Optimizing a nanobody against the odorant binding protein OBP17

The target is OBP17, an odorant binding protein from the gall midge group Cecidomyiini; proteins of this family typically carry small, greasy odor molecules. The site poses a mixed chemical problem. Much of it is helix surface, where oily methionine and phenylalanine side chains sit close to charged ones, both acidic and basic. A binder has to cover the oily parts with nonpolar side chains of suitable size, while placing its own charges opposite the target's and not beside like ones.

The binder is a nanobody, a single antibody domain that makes most of its contacts through three loops, CDR1, CDR2 and CDR3. Residues are numbered sequentially along each chain as shown, not by an antibody scheme.

Target sequence: MNGMKGLLIFAVLLNCFNGIYSSLSVEELTQMMTSFRVQCQAQTGASDDLIDGINVGQFPRDQNLMCYINCLLTMMRMIRKGKFNSELAVKNINMFLPEFMREEWLRGVAACKDHGEDIVDQCERIYSKIECFSRNNEHFIFP
Starting nanobody: EVQLVESGGGLVQAGGSLRLSCVASGITISDDMMAWYRQPPGNERDWVATIVDDLTDEADSVKGRFTVSRDNAKNTLYLQMNSLEPEDTATYYCWDFDNDIWGQGTLVTVSS

Folding the sequences together gives this model.
Amino acid sequence: MNGMKGLLIFAVLLNCFNGIYSSLSVEELTQMMTSFRVQCQAQTGASDDLIDGINVGQFPRDQNLMCYINCLLTMMRMIRKGKFNSELAVKNINMFLPEFMREEWLRGVAACKDHGEDIVDQCERIYSKIECFSRNNEHFIFP
Amino acid sequence: EVQLVESGGGLVQAGGSLRLSCVASGITISDDMMAWYRQPPGNERDWVATIVDDLTDEADSVKGRFTVSRDNAKNTLYLQMNSLEPEDTATYYCWDFDNDIWGQGTLVTVSS
């Protein structure tokens, strides 16, 4: 029975996938985001003051800060081939983000995925989306 | 057929080095987020390292000892493991996050 073998293989793959992942705790998420910050600051030169300002709603048009955000989203797998990819963002959120944050973050992605698509510069385009996201997400934290 | 195949595992003395390979066929991994996970005996899978574009990150427990890289011309992901410890004993898996494909795993055993 070829269908029975196919069903068994499919069931095994689903169980392996579902059994491997668990959501991150807030502490684990913070540690991961801190690691991304270190690497993306080294790559872009964004200052601590500018990065910390995002958490209090400050979005200046500093090129280093804008490209820092682009680097961070690339590490979080929300960017593919230089473009925001809402499908990958949704996958990442559902797979890794703490459960209490997911619904709000998914609404933010849906609200902002098409924001700023006419902007030519990639760092600026991604930055405009994150500014949009910050206004649509009460639990917005940027390490 | 689409698959990831790990190789390079084996028995190694503590302090030694191994280089793991993950060869992709049926897909091109150059634009994908790729990761290494490991499953110690009797435990759940733990994240080890990730590569996306030119960016890499490694778990704190292996940072400075393990290096993830890839060769796009060979469609191959690598994990260079140095200064191996008995706690690194595990089955190591590569994962293509974008396509959600896992390899079959390669066993690394580090003896004291």
């Amino acid at each position: 029975m070829n269908g029975m073998k196919g069903l068994l293989i499919f069931a095994v793959l689903l169980n392996c996938f579902n059994g491997i992942y668990s959501s991150l705790s807030v502490e684990e998420l913070t540690q991961m985001m801190t690691s991304f910050r270190v690497q993306c600051q080294a790559q872009t030169g964004a200052s601590d003051d500018l990065i910390d300002g995002i958490n209090v709603g400050q979005f200046p048009r500093d090129q280093n800060l804008m490209c820092y955000i682009n680097c961070l989203l690339t590490m979080m797998r929300m960017i593919r081939k230089g473009k925001f990819n809402s499908e990958l963002a949704v996958k990442n959120i559902n797979m890794f983000l703490p459960e209490f944050m997911r619904e709000e973050w998914l609404r933010g992605v849906a609200a902002c995925k098409d924001h700023g698509e006419d902007i030519v510069d990639q760092c600026e385009r991604i930055y405009s989306k994150i500014e949009c996201f910050s206004r649509n997400n009460e639990h917005f934290i940027f390490p | 057929e689409v698959q990831l195949v790990e190789s390079g595992g084996g028995l190694v003395q503590a302090g030694g080095s191994l280089r793991l390979s993950c060869v992709a066929s049926g897909i091109t991994i150059s634009d994908d987020m790729m990761a290494w996970y490991r499953q110690p005996p009797g435990n759940e899978r733990d994240w080890v390292a990730t590569i996306v574009d030119d960016l890499t990150d490694e778990a704190d427990s292996v940072k400075g000892r393990f290096t993830v890289s890839r060769d796009n011309a060979k469609n191959t992901l690598y994990l260079q493991m140095n200064s191996l410890e008995p706690e690194d004993t595990a089955t190591y898996y590569c994962w293509d996050f974008d396509n959600d494909i896992w390899g079959q795993g390669t066993l690394v055993t580090v003896s004291s």

No binding was ever measured here: the structures, the contacts and every effect on binding come from a model's predictions.

In the starting model, CDR1 and CDR3 of the binder supplied acids to the target's basic residues: D32 formed a salt bridge with R80, and D98 with both R77 and R80. F97 in CDR3 sat among the target's R77, K91, N92, M95 and F96. CDR2 covered the target's T74 and M75 with V52 and L55, while D57 hydrogen-bonded to S35 and Q39. Each design below was made from the best design so far, and was compared with it.

1. The first design carried the edit L55I, in CDR2. Predicted binding was reduced, so the starting nanobody remained the best design so far. L55 had rested against the target's C71, T74 and M75. With I55, the model could not settle on a placement for the binder. Leucine and isoleucine are equally nonpolar and equal in size, so the contacts do not explain the loss.

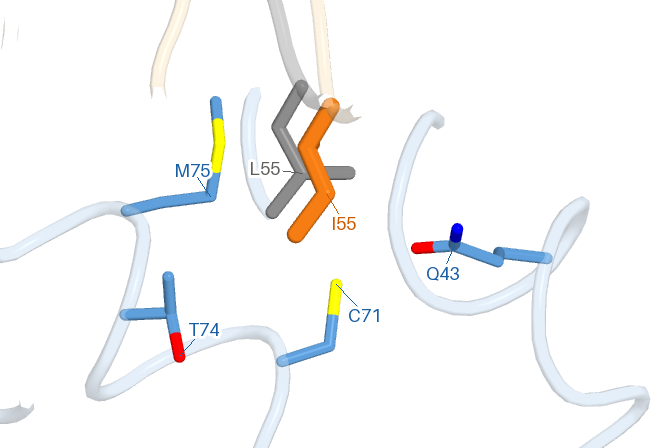
L55I in close-up, with the old side chain gray, the new one orange and the target's Q43, C71, T74 and M75 blue. In every panel, a dashed line is a polar contact in that particular model; the text counts only contacts that most of the models share.

2. The next design carried F97W, in CDR3. It came out behind in the prediction, and the starting nanobody was kept. F97 had been in contact with the target's R77, K91, N92, M95 and F96, and its backbone hydrogen-bonded to K91. W97 left the model without a placement it trusted. Tryptophan is also aromatic but larger, so a likely reason is that this crowded spot had no room for the extra bulk.

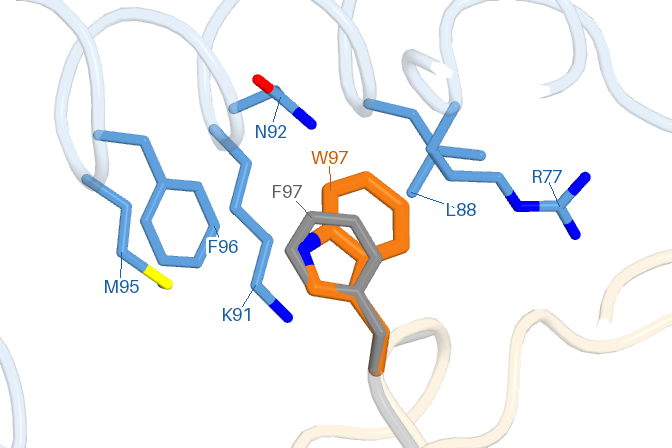
F97W, with the variant laid onto the earlier design's pose, beside the target's R77, L88, K91, N92, M95 and F96.

3. This design carried D57Y, in CDR2. Computed binding went up by a large margin, and the design became the best so far. D57 had hydrogen-bonded to the target's S35 and Q39. Y57 kept a hydrogen bond to S35 and now also covered M32 and F36. Tyrosine probably suited this spot because its aromatic ring can sit against oily residues while its hydroxyl group still serves a polar neighbor. The whole binder also shifted, however. W47 in the framework gained contacts with the target's S23, L24 and E28, while D31, V52 and L55 each lost one, so the gain may not belong to the new side chain alone.

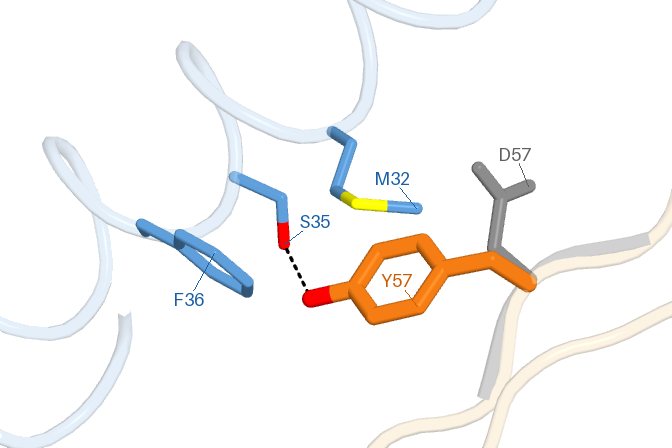
D57Y, with the old binder laid onto the new pose, beside the target's M32, S35 and F36.

4. The design after that carried M33F, in CDR1. It was predicted to weaken binding greatly, and the D57Y design stayed the best so far. M33 had leaned on the target's R77. With F33, the model found no placement it could stand behind. Both side chains are large and nonpolar, and nothing in the contacts accounts for so large a drop.

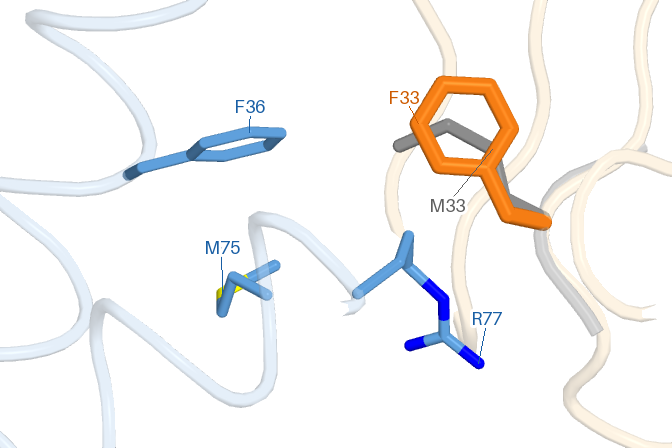
M33F, with the variant laid onto the earlier design's pose, beside the target's F36, M75 and R77.

5. Here the edit was L55V, in CDR2. A large predicted loss followed, and the D57Y design was kept. Since the shift in pose, L55 had been touching the target's Q39 and M75. The model gave no dependable placement for V55. Valine is as nonpolar as leucine and only a little smaller, so the reason for such a large effect remains unclear.

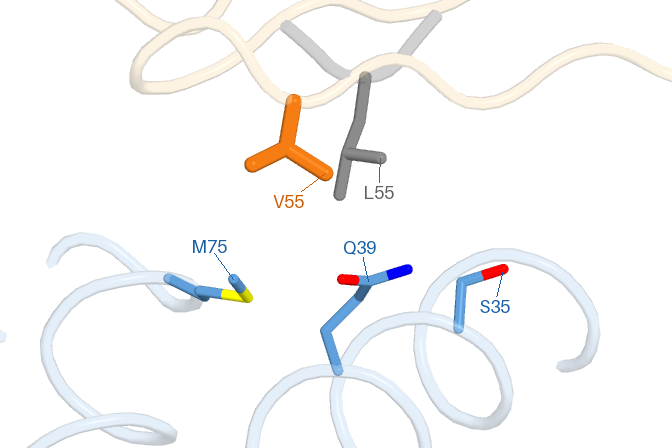
L55V in close-up, with the target's S35, Q39 and M75.

6. Two edits were made together in this design: L55S in CDR2 and D98S in CDR3. Predicted binding was greatly reduced, and the D57Y design remained the best so far. L55 had covered the target's Q39 and M75, and D98 had formed salt bridges with R77 and R80. Neither serine could be placed with any certainty. The pair swapped a nonpolar side chain for a small polar one and removed a negative charge that had faced two positive ones. Either change could plausibly hurt, but this design cannot say how much each contributed.

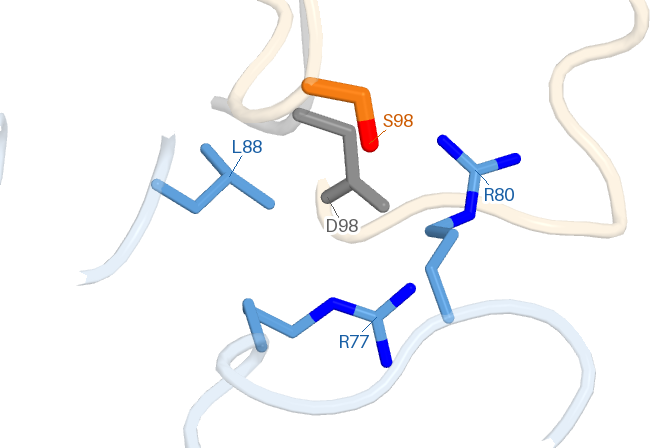
D98S, with the variant laid onto the earlier design's pose, beside the target's R77, R80 and L88.

7. This design carried D53L, in CDR2. It came out ahead in the prediction and became the best design so far, now with both D57Y and D53L. D53 had only grazed the target's M75, whereas L53 rested firmly against it. The likely reason is a match in polarity: a charged acid gains little beside a nonpolar methionine, while leucine can cover it.

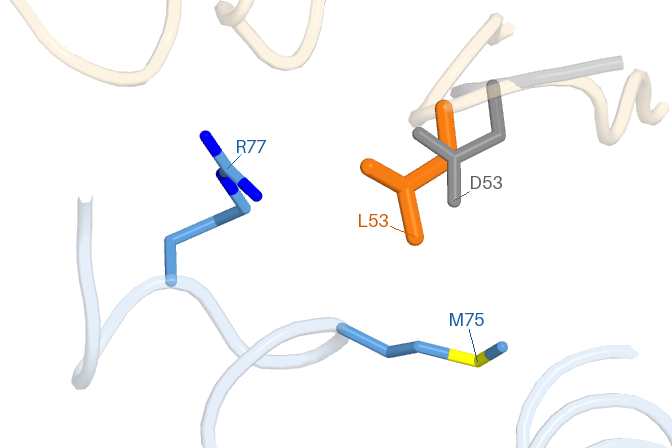
D53L in close-up, with the target's M75 and R77.

8. The next design combined M33F in CDR1 with E58Y in CDR2. Computed binding went down sharply, and the design with D57Y and D53L was kept. This time the model did place the binder. F33 touched the target's M32 as well as R77, and the backbone of Y58 hydrogen-bonded to Q31, where E58 had made no steady contact. Other contacts disappeared: the backbone hydrogen bonds from D31 to R77 and from W47 to S23, and W47's contact with M32. Those losses may have outweighed the gains, but the contacts do not settle it, and neither edit can be blamed separately.

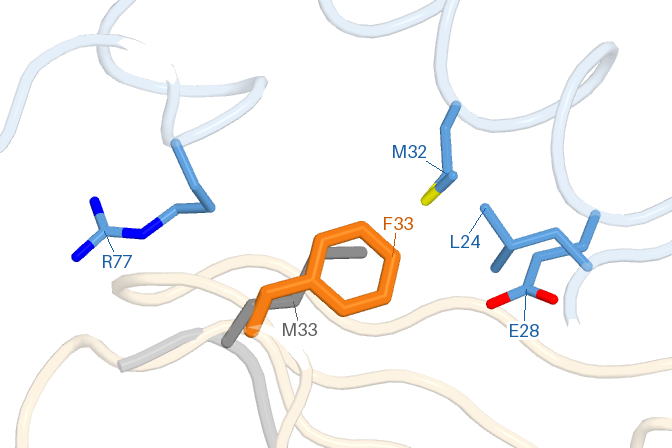
M33F in close-up, with the target's L24, E28, M32 and R77.

9. This design paired M33F in CDR1 with L55V in CDR2. Predicted binding was improved, and the design became the best so far, carrying D57Y, D53L, M33F and L55V. M33 had met only the target's R77; F33 reached M32 and F36 too. V55 kept the contacts of L55 with Q39 and M75. In the framework, Y37 gained a hydrogen bond to E28 and W47 moved against E27, giving up its contacts with S23, L24 and M32. The wider nonpolar cover from F33 is a reasonable explanation for part of the gain. Still, each edit had been predicted to do badly on its own, before D53L was present, so the credit belongs to the combination and not to either edit.

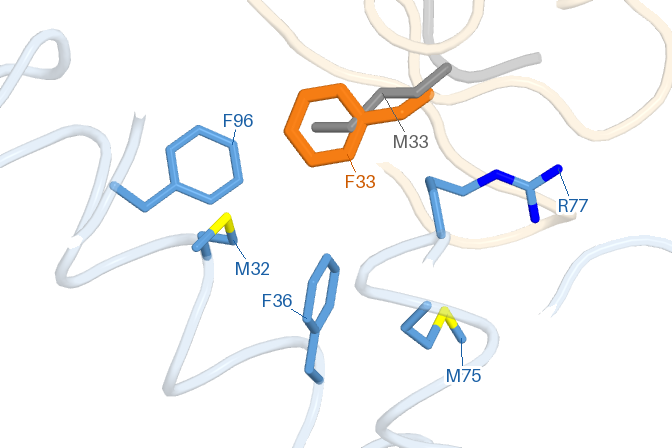
M33F in close-up, with the target's M32, F36, M75, R77 and F96.

10. Position 33 in CDR1 was changed again, with F33P. The design was predicted to bind far more weakly, and the four-edit design stayed the best so far. F33 had covered the target's M32, F36 and R77. With P33, the model lost its confident placement. Proline is smaller and has no aromatic ring, so it probably could not cover the same surface.

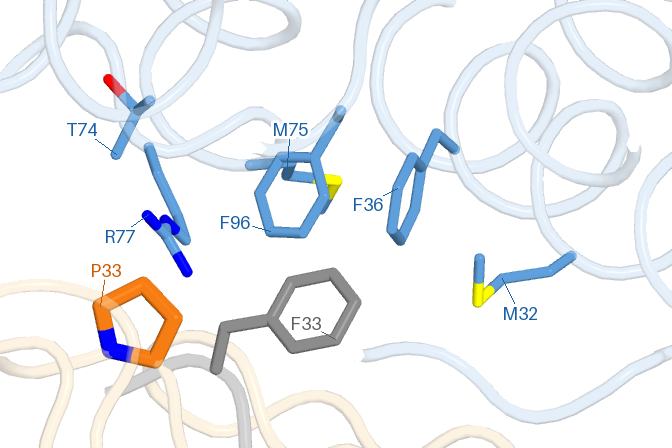
F33P in close-up, with the target's M32, F36, T74, M75, R77 and F96.

11. In CDR3, this design carried N99S. It fell far behind in the prediction, and the four-edit design was kept. N99 had made only slight contact with the target's K91, and S99 gave no reliable placement at all. Both side chains are polar and uncharged, and so minor a contact does not explain so large a loss.

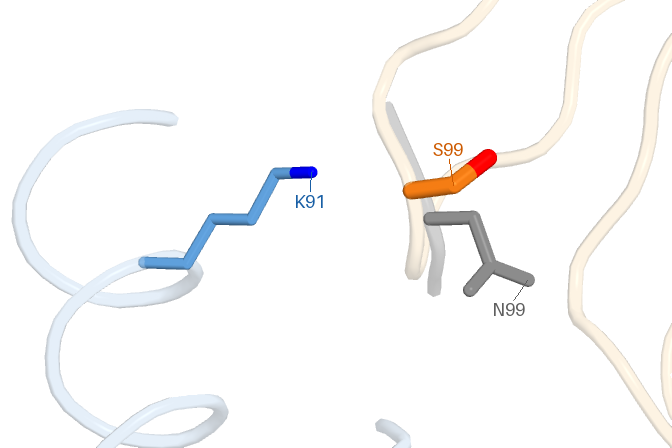
N99S in close-up, with the target's K91.

12. Two CDR3 edits came together here, D98L and D100Y. The result was a large predicted loss, and the best design so far was unchanged. D98 had formed a salt bridge with the target's R77, and its backbone had hydrogen-bonded to K91; D100 had come only marginally near K91. Neither L98 nor Y100 could be placed with confidence. The design gave up two negative charges close to positively charged target residues, which probably hurt, though the two edits cannot be separated.

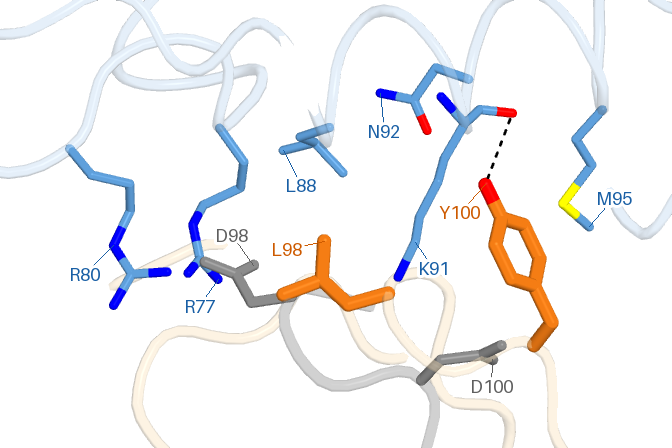
D98L and D100Y in close-up, with the target's R77, R80, L88, K91, N92 and M95.

13. This design carried A59N, at the end of CDR2. Predicted binding was about the same, so the four-edit design was retained. A59 had lain at the margin of the interface, with slight contact to the target's E27, and N59 did no more. A polar side chain that gains no new partner would be expected to change little.

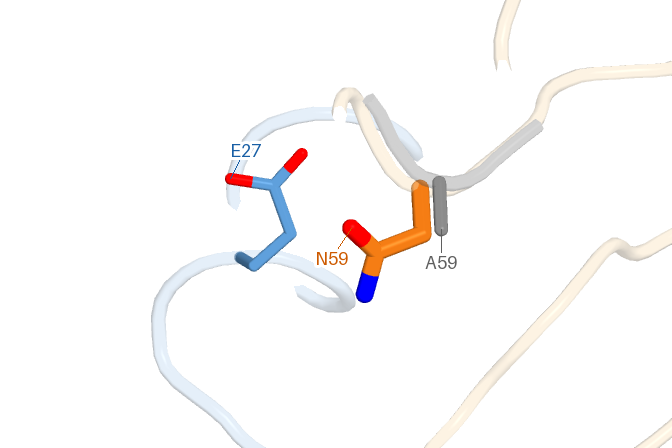
A59N in close-up, with the target's E27.

14. Position 97 in CDR3 came up again, with F97I. Computed binding dropped steeply, and the four-edit design held its place. F97 still touched the target's R77, K91, N92, M95 and F96, with its backbone hydrogen-bonded to K91. I97 left the model unsure where the binder sat. Isoleucine is nonpolar but smaller and not aromatic, so it probably filled the space among these residues less well.

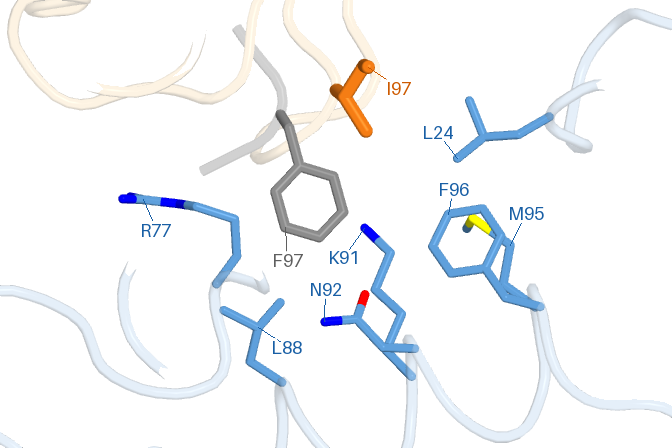
F97I in close-up, with the target's L24, R77, L88, K91, N92, M95 and F96.

15. This design carried F33V, in CDR1. It was predicted to weaken binding greatly, and the four-edit design was kept. F33 had spanned the target's M32, F36 and R77, and the model offered no trustworthy placement for V33. Valine is nonpolar but much smaller than phenylalanine, so the likely problem is lost coverage.

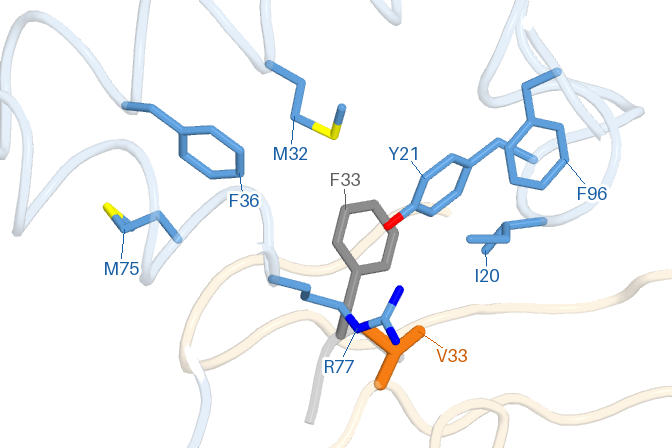
F33V in close-up, with the target's I20, Y21, M32, F36, M75, R77 and F96.

The best design overall was the ninth, with D57Y, D53L, M33F and L55V. Its predicted binding was far better than that of the starting nanobody, and the model was confident of its interface.

Final nanobody: EVQLVESGGGLVQAGGSLRLSCVASGITISDDFMAWYRQPPGNERDWVATIVLDVTYEADSVKGRFTVSRDNAKNTLYLQMNSLEPEDTATYYCWDFDNDIWGQGTLVTVSS

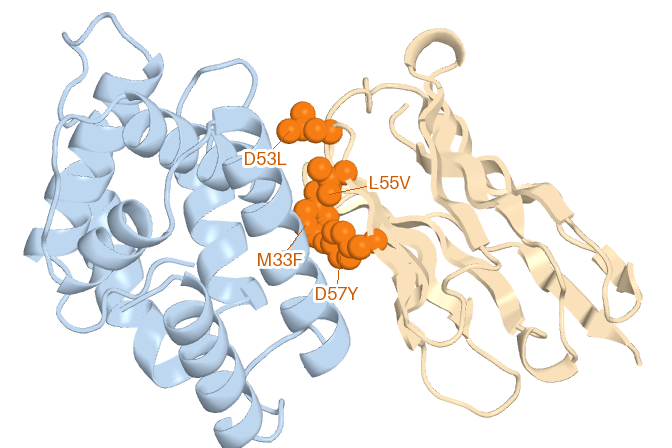
The whole final complex, with the target pale blue, the binder pale orange and the side chains that differ from the start shown as orange spheres.

What does this target want from a binder? The predictions favor nonpolar and aromatic cover over its oily helix residues. At position 57, tyrosine served well, meeting M32, S35 and F36 where aspartate could not. At position 53, leucine against M75 was favored over aspartate.

Position 33 called for a large nonpolar side chain. Phenylalanine was favored there only together with valine at 55, and once it was in place, proline and valine were both poor substitutes. Position 55 also faces M75 and depends on its surroundings: leucine served the earlier designs and valine the final one, so it is best tested along with its neighbors.

In CDR3, phenylalanine at 97 appeared closely fitted, since a larger tryptophan and a smaller isoleucine both did badly. Aspartate at 98 is worth keeping opposite R77, as is D32 opposite R80. The evidence for D98 is indirect, because it was only ever changed along with another residue, and D32 was never varied. N99 should also be left alone, although the contacts do not show why.

The main things to avoid are acids facing the oily patch, small side chains where broad cover is needed, and the loss of negative charge near R77, R80 and K91. Edits at the margin, such as at position 59, are predicted to matter little unless they find a new partner.